Client: This site on a Streptomyces transcriptional regulator mixes charged side chains, mostly acidic, with leucines and alanines. How does a nanobody cover the greasy parts while satisfying the polar ones?

The target: MSSASDAVGLRRARFARRLPATLAALAGPHHGAVSLPLHLAWSGLREFDLDHPRLRMSCYRIALAEGSHDDLVEYLNRDLILAMWPILRTLISRDIRDVWENAFGELKELDD

The starting nanobody: EVQLVESGGGLVQAGGSLRLSCVASGIGANLYAMAWYRQPPGNERDWVATIVGKKIIYADSVKGRFTVSRDNAKNTLYLQMNSLEPEDTATYYCWDILKNIWGQGTLVTVSS

Computed backbone of the complex, before any changes:
């Protein structure tokens, strides 16, 4: 079938297919307690207080790493992902970061 | 503690313009990651626009008609609203995204 580099390309293509159409479509909760569904929270921690910076960052890391398209649209908020992206982008895998930044120019160069 | 105070709302005829202001005050106040929301009478708050650093995104319903800007020297966020329509009637709120602080709102009424 494919070489190792083709396998990387296929993995990035699968990440890209999970993306929302626009950042504006991300209408998830922006504050308060959030319970992630079991398929995202298989490690045991399901409850996140979005008013706590570390917990909301963990919630977003999990959703970005594991979420389907529907999960991303349901649990991520456009305002929070934009505001948190300068730090969040250093905490997620390079493949996920590159897929999101290639798709959404709003995420590139936020710290200018 | 940070406080946000909106002003500039009022009654305007369809096709008219208004500029809303949101003044941030208190220790730690800054305008880096802010949003405008609006609540039409009897409805939920709707997203209007988000500004993070130099990046600004708008809801489709206001794109091309509304413009967000900030004046860091005055610690003030602005929403310039042009070509107003009756469906723009709402209480408008500014929001400090990372601190989760909302203003008290300013009422905009657009008559036909």
């Amino acid at each position: 079938m494919s070489s190792a580099s083709d396998a990387v390309g296929l993995r990035r293509a699968r990440f890209a297919r999970r993306l929302p159409a626009t950042l504006a479509a991300l209408a998830g909760p922006h504050h308060g307690a959030v319970s992630l569904p079991l398929h995202l929270a298989w490690s045991g921690l399901r409850e996140f207080d979005l008013d706590h910076p570390r917990l909301r960052m963990s919630c977003y890391r999990i959703a970005l790493a594991e979420g389907s398209h529907d999960d991303l649209v349901e649990y991520l908020n456009r305002d929070l992902i934009l505001a948190m992206w300068p730090i969040l982008r250093t905490l997620i895998s390079r493949d996920i970061r590159d897929v999101w930044e290639n798709a959404f120019g709003e995420l590139k160069e936020l710290d200018d | 503690e940070v406080q946000l105070v909106e002003s500039g709302g009022g009654l305007v005829q369809a096709g008219g313009s208004l500029r809303l202001s949101c003044v941030a005050s208190g220790i730690g106040a800054n305008l880096y990651a802010m949003a405008w929301y609006r609540q039409p009478p009897g409805n939920e708050r709707d997203w209007v626009a988000t500004i993070v650093g130099k990046k600004i995104i708008y809801a489709d319903s206001v794109k091309g008609r509304f413009t967000v800007s900030r004046d860091n020297a005055k610690n003030t966020l602005y929403l310039q609203m042009n070509s107003l329509e009756p469906e723009d009637t709402a209480t408008y709120y500014c929001w400090d995204i990372l601190k989760n602080i909302w203003g008290q709102g300013t009422l905009v009424t657009v008559s036909s």

Consultant: All structures and binding effects here are computed, not measured. Numbering runs sequentially along each chain, without an antibody scheme. Mutations are always in the binder, and each design is built on the best so far, the baseline.

Client: What about arginine in place of Gly53, which has no steady contact, and isoleucine in place of Trp95, which lies against target His30 and Asp79?

Consultant: Predicted affinity is about the same, so the baseline stays. Arg53 forms a salt bridge with target Glu109, while Ile95 hardly reaches the old partners. A gain may offset a loss.

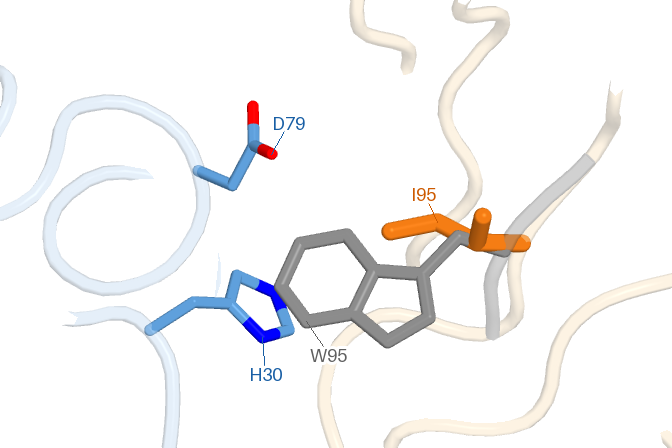
Isoleucine in place of Trp95 near target His30 and Asp79, with the old side chain gray, the new orange and the target's residues blue. These views use one predicted model apiece and draw its polar contacts as dashes; the discussion ignores those that don't recur across predictions.

Client: And leucine in place of Tyr32, which grazes target Pro86 and Asp111, with serine in place of Asn100, which touches target His31 and hydrogen-bonds to Asp51?

Consultant: There is little change in predicted affinity, and neither mutation is kept. Leu32 has no steady contact, and Ser100 preserves the Asp51 bond, which may be enough there.

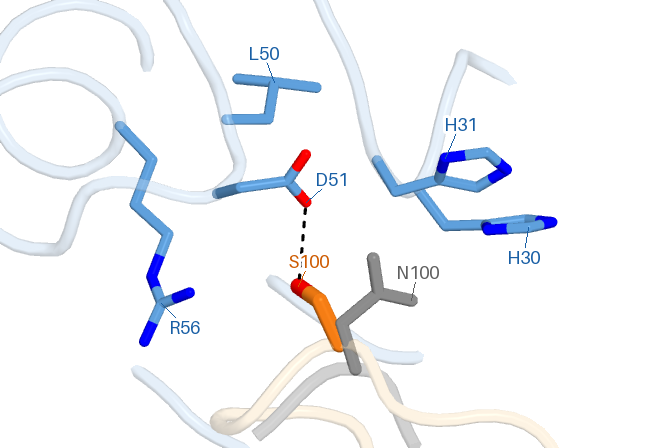
Serine in place of Asn100, near target His31 and Asp51.

Client: Glutamine in place of Trp95 and threonine in place of Asn100, changing the contacts with target His30, Asp79, His31 and Asp51?

Consultant: Predicted affinity is much lower. No reliable binding pose emerges, so contacts cannot explain the drop.

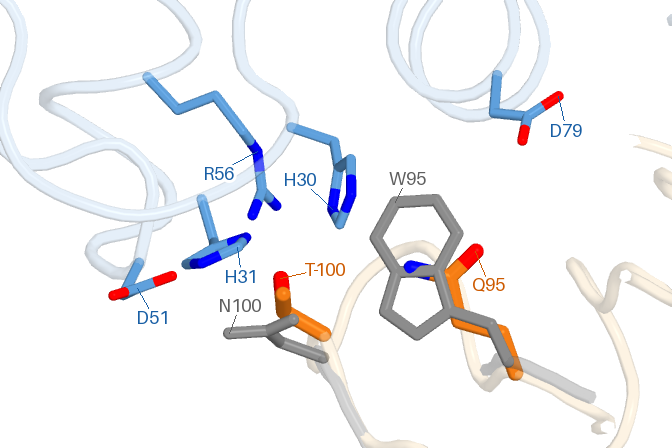
Glutamine in place of Trp95 and threonine in place of Asn100, near target His30, Asp51 and Asp79.

Client: In CDR2, Lys55 touches target Leu110, and Ile57 touches target Arg78, Leu82 and Glu106. What about glutamine in place of Lys55 and leucine in place of Ile57?

Consultant: Predicted affinity is higher, and this becomes the baseline. Gln55 meets target Glu106 and Leu110, and Leu57 meets target Leu23, Leu82 and Glu106. Binder Tyr32 and Val52 also reach Leu110. Better coverage of the leucines may help, though neither mutation is isolated.

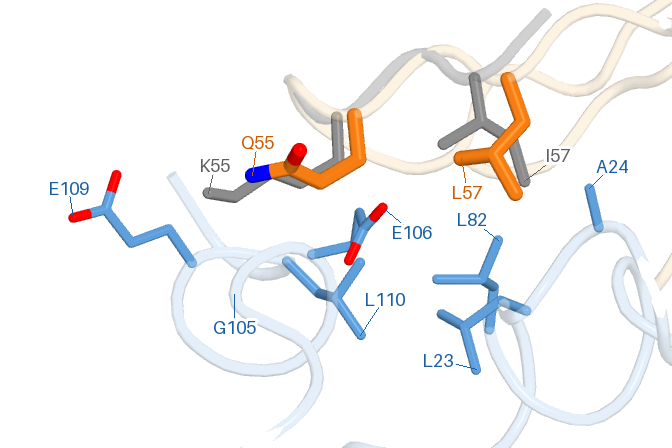
Glutamine in place of Lys55 and leucine in place of Ile57, near target Leu23, Leu82, Glu106 and Leu110.

Client: Starting from those contacts, what of tyrosine in place of Gln55 and serine in place of Leu57?

Consultant: That design has far lower predicted affinity. Tyr55 touches target Leu82 and Glu106 but not Leu110, and Ser57 hydrogen-bonds to target Arg78. The bond probably cannot repay the lost nonpolar contact.

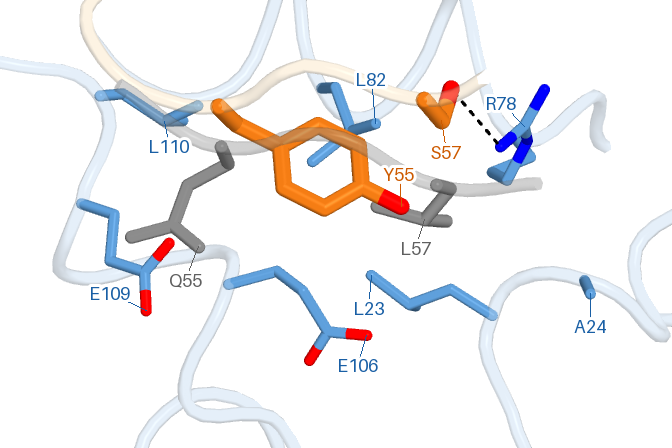
Tyrosine in place of Gln55 and serine in place of Leu57, near target Arg78, Leu82 and Glu106.

Client: Asparagine in place of Tyr32, now bonded to target Leu110's backbone, and leucine in place of Ile97, which rests on target Asp79, Leu80 and Ala83?

Consultant: Predicted affinity falls sharply, and the binder's placement is uncertain. Asparagine may be too short, or leucine branched in an unsuitable place.

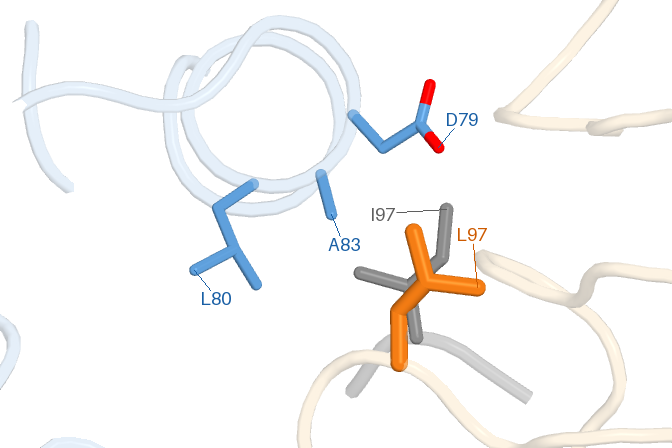
Leucine in place of Ile97, near target Asp79, Leu80 and Ala83.

Client: How about aspartate in place of Thr50, which hydrogen-bonds to target Asp79, and isoleucine in place of Leu57, beside target Leu23, Leu82 and Glu106?

Consultant: Much lower predicted affinity, with no dependable pose. Isoleucine is the starting residue, so suspicion falls on Asp50, whose carboxylate would repel Asp79.

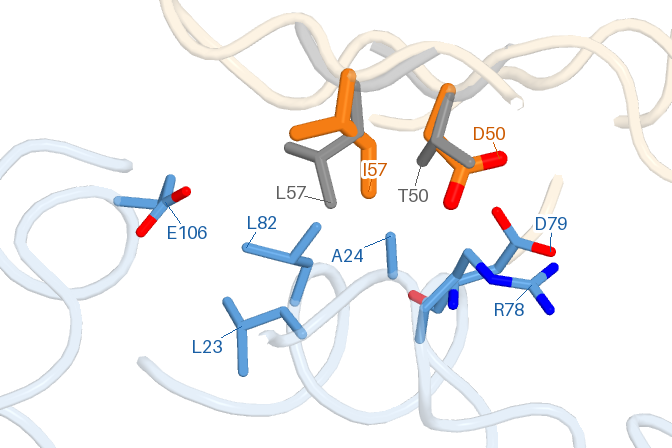
Aspartate in place of Thr50 and isoleucine in place of Leu57, overlaid on the baseline pose near target Asp79 and Leu82.

Client: And leucine in place of Gln55, against target Glu106 and Leu110, with serine in place of Asn100, bonded to target Asp51?

Consultant: The pair gives higher predicted affinity, and both join the baseline. Leu55 adds target Leu82 to glutamine's contacts, and Ser100 keeps the bond. Bridging two target leucines plausibly buries more greasy surface, although serine may contribute too.

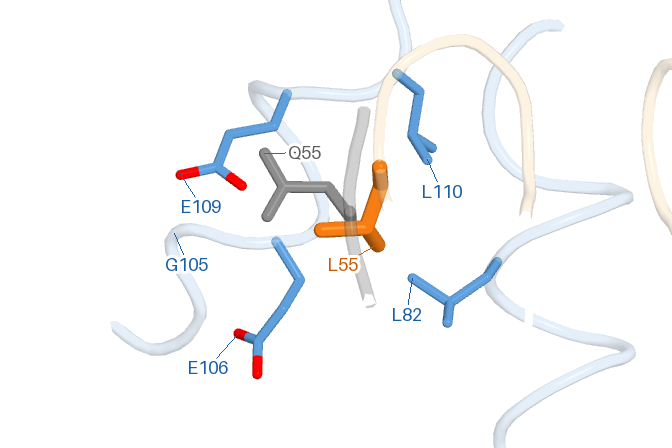
Leucine in place of Gln55, near target Leu82, Glu106 and Leu110.

Client: Valine in place of Thr50, now hydrogen-bonded to target Arg78 and Asp79, and arginine in place of Lys54, which touches target Asp111?

Consultant: Predicted affinity is far lower, despite a salt bridge from Arg54 to target Asp112. Val50 still touches Asp79 but loses both bonds. Valine has threonine's shape without its hydroxyl, suggesting that this group matters.

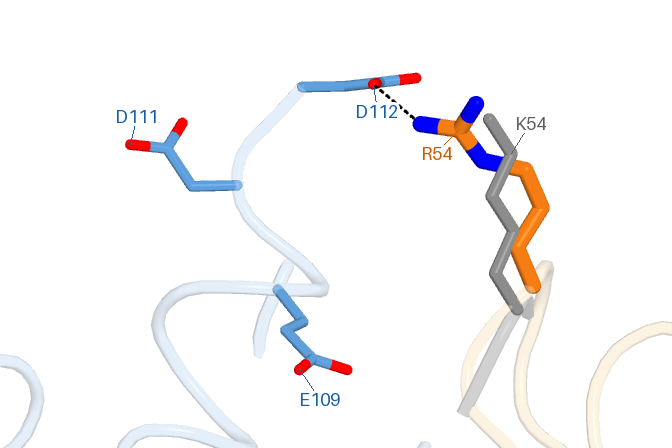
Arginine in place of Lys54, near target Asp111 and Asp112.

Client: In CDR1, what about isoleucine in place of Tyr32, now against target Asp112, and valine in place of Ala33, against target Ala83?

Consultant: A large drop in predicted affinity follows, and no trustworthy complex forms in the model. Two beta-branched side chains might crowd the contact or distort the loop.

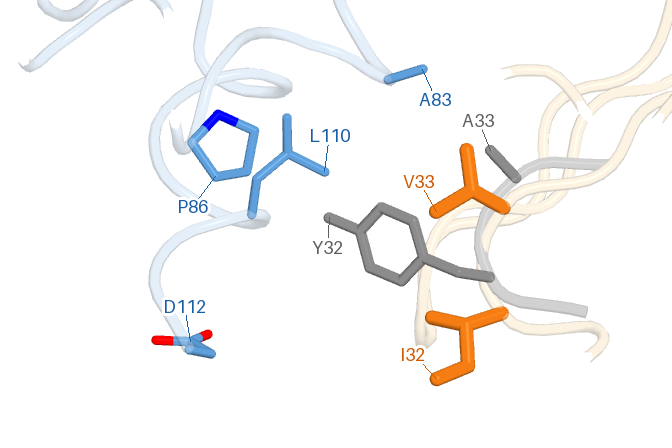
Isoleucine in place of Tyr32 and valine in place of Ala33, near target Ala83 and Asp112.

Client: Proline in place of Lys54, beside target Asp111, and asparagine in place of Ser100, bonded to target Asp51?

Consultant: Predicted affinity ends up much lower. Asn100 holds the bond, while Pro54 only brushes target Glu109. Since earlier baselines carry asparagine, the likelier cause is proline, which removes a positive charge and constrains the backbone.

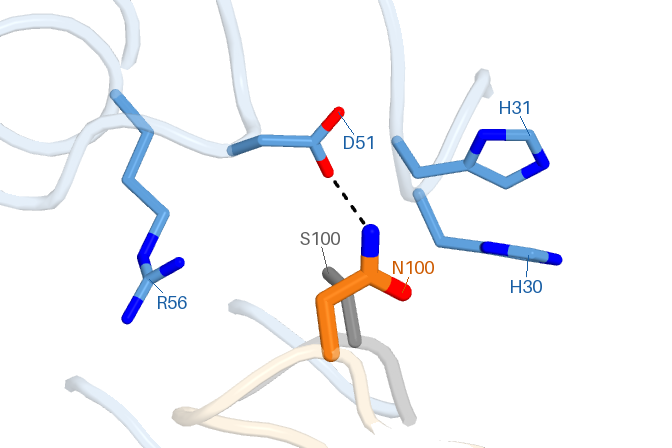
Asparagine in place of Ser100, near target His31 and Asp51.

Client: What of isoleucine in place of Tyr32, on target Asp112, with valine in place of Gly53, which skims target Leu110?

Consultant: It is far lower in predicted affinity. Val53 reaches Leu110, but Ile32 has no steady partner, and contacts with target Asp111 and Arg78 are lost nearby. Both designs with Ile32 fare badly, though neither isolates it.

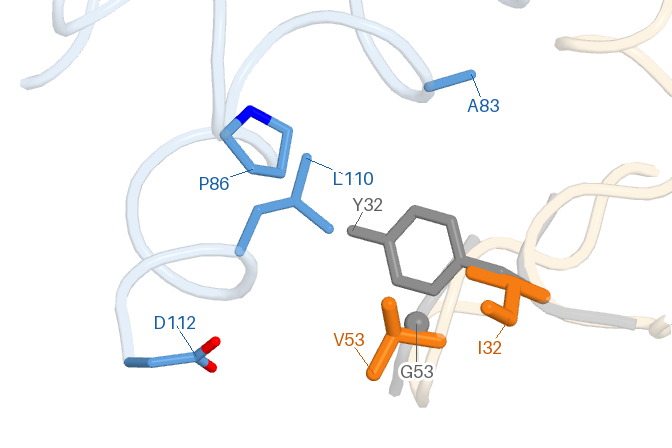
Isoleucine in place of Tyr32 and valine in place of Gly53, near target Leu110 and Asp112.

Client: Arginine in place of Val52, which touches target Leu82 and Leu110, and phenylalanine in place of Leu57, now against target Arg78?

Consultant: Predicted affinity drops steeply, leaving the pose unresolved. A long, charged side chain probably fits poorly against two leucines, and the ring may add crowding.

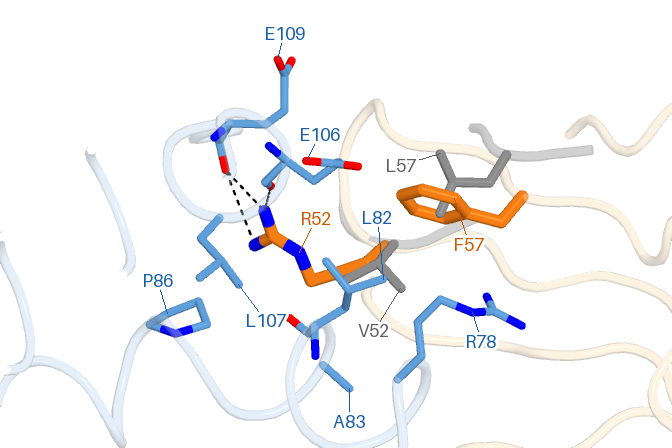
Arginine in place of Val52 and phenylalanine in place of Leu57, near target Arg78 and Leu82.

Client: Suppose phenylalanine in place of Leu57, on target Arg78, comes with arginine in place of Ser100, bonded to target Asp51?

Consultant: Again predicted affinity is much lower. Phe57 touches target Arg78 and Leu82. Arg100 makes a salt bridge with Asp51 and a bond to target His30's backbone, but approaches target Arg56. That repulsion, or binder Leu55 losing Leu82, may outweigh the gains.

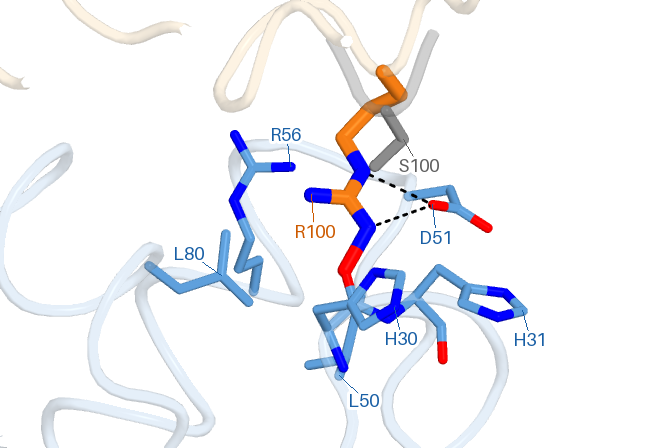
Arginine in place of Ser100, near target His30, Asp51 and Arg56.

Client: Aspartate in place of Thr50, bonded to target Arg78 and Asp79, and valine in place of Leu98, which touches target Ala83 and bonds through its backbone to target Arg56?

Consultant: The design has far lower predicted affinity and no credible pose. Repulsion from Asp79 is again plausible, and valine's share is unknown.

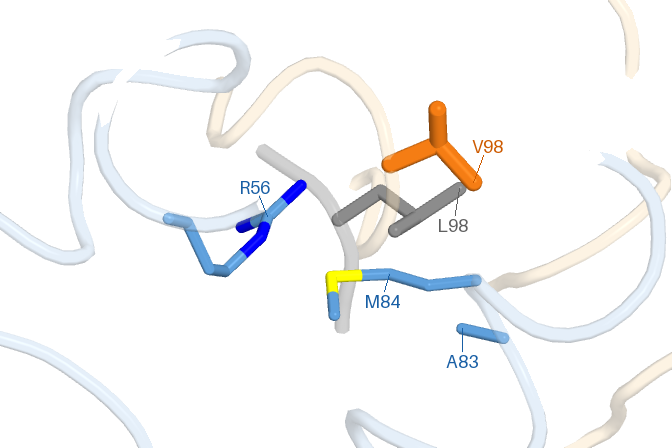
Valine in place of Leu98, near target Arg56 and Ala83.

Client: At those same contacts, what about arginine in place of Thr50 and histidine in place of Leu98?

Consultant: Predicted affinity is much lower here too, with the geometry undetermined. Arginine complements target Asp79 in charge but may be too bulky or repel Arg78, while histidine brings polarity to a nonpolar contact.

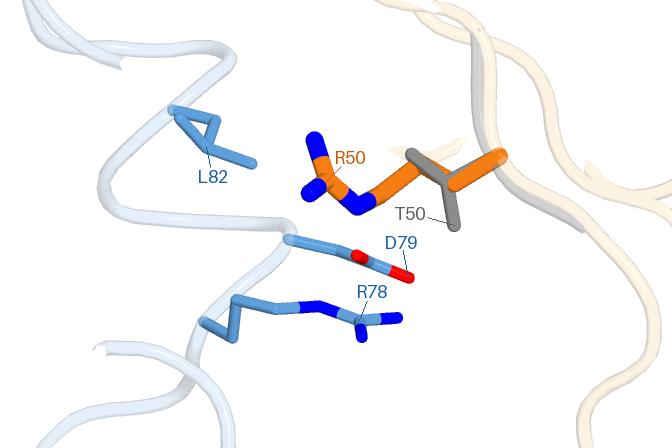
Arginine in place of Thr50, overlaid on the baseline pose near target Arg78 and Asp79.

Client: Arginine in place of Gly53, at the edge of target Leu110, and tyrosine in place of Leu55, on target Leu82, Glu106 and Leu110?

Consultant: Far lower predicted affinity, without a clear binding mode. Arg53 appears earlier in a neutral design, whereas both designs with Tyr55 suffer, hinting that the ring fits poorly.

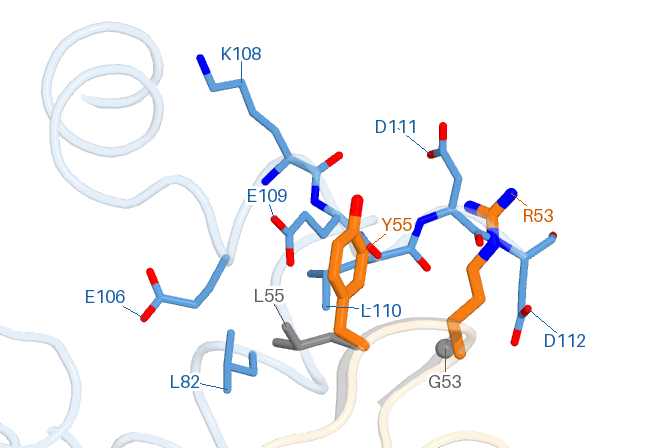
Arginine in place of Gly53 and tyrosine in place of Leu55, overlaid on the baseline pose near target Leu82, Glu109 and Leu110.

Client: And phenylalanine in place of Gly53, close to target Leu110, with aspartate in place of Lys54, on target Asp111?

Consultant: Predicted affinity is sharply lower, and the binder cannot be placed reliably. Aspartate would face the target's acidic tail, and phenylalanine may strain the turn.

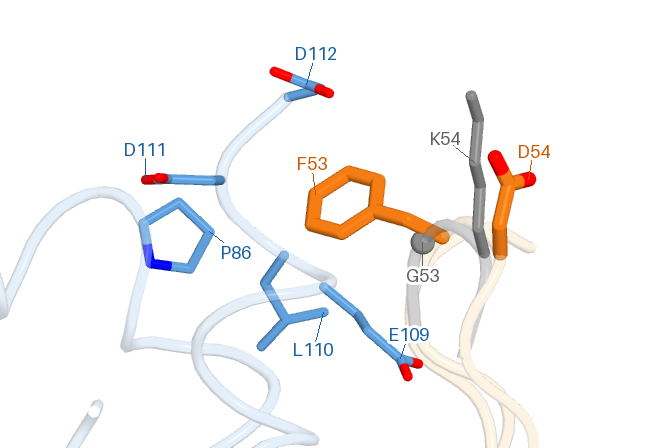
Phenylalanine in place of Gly53 and aspartate in place of Lys54, near target Leu110, Asp111 and Asp112.

Client: What about isoleucine in place of Val52, against target Leu82 and Leu110, and serine in place of Leu57, against target Arg78?

Consultant: Predicted affinity is lower. Ile52 touches target Asp79, Leu82 and Ala83 but leaves Leu110. Ser57 hydrogen-bonds to Arg78, which loses its contact with binder Trp47. Once more, a polar bond may not make up for lost packing.

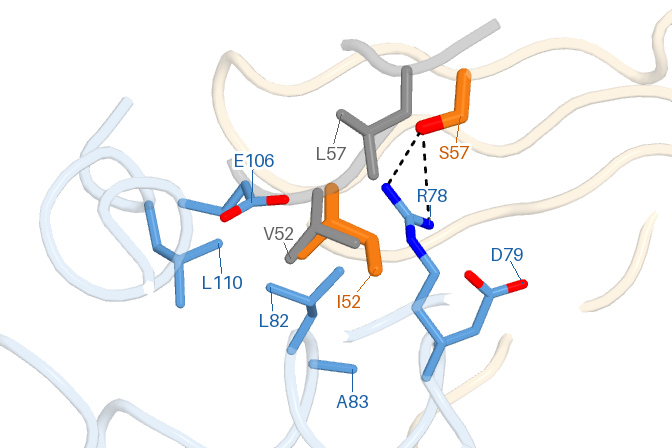
Isoleucine in place of Val52 and serine in place of Leu57, near target Arg78, Leu82 and Leu110.

Client: Which design is best overall?

Consultant: The one with leucine in place of Lys55, leucine in place of Ile57 and serine in place of Asn100. Its predicted affinity is higher than the starting nanobody's, and its interface is modelled with confidence.

Its sequence: EVQLVESGGGLVQAGGSLRLSCVASGIGANLYAMAWYRQPPGNERDWVATIVGKLILYADSVKGRFTVSRDNAKNTLYLQMNSLEPEDTATYYCWDILKSIWGQGTLVTVSS

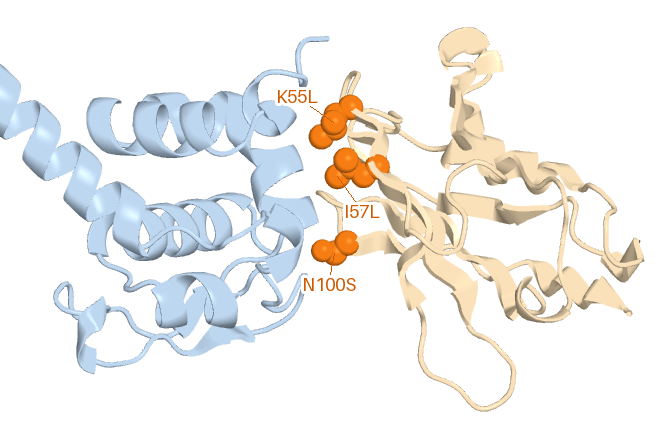
The final complex, with the target pale blue, the binder pale orange and side chains that differ from the start as orange spheres.

Client: So what does this target want from a binder?

Consultant: The mutations come in pairs, so preferences at single positions are inferences. The predictions favor moderately sized aliphatic side chains in CDR2: Val52 and Leu55 over target Leu82 and Leu110, and Leu57 against target Arg78. They also favor small, neutral hydrogen bonders, with Thr50 for target Arg78 and Asp79, and Ser100, or perhaps asparagine, for target Asp51.

Around these, binder Trp47 meets target Arg78, Trp95 covers target His30 and His31, and binder Ala33, Ile97 and Leu98 surround target Ala83. Binder Tyr32 and Lys54 face the acidic tail.

The predictions argue against acids at binder positions 50 and 54, arginine at 50, 52 or 100, proline at 54, isoleucine at 32, aromatic rings at 55 or 57, and serine at 57. Although the site is acidic, no design that adds a salt bridge has higher predicted affinity.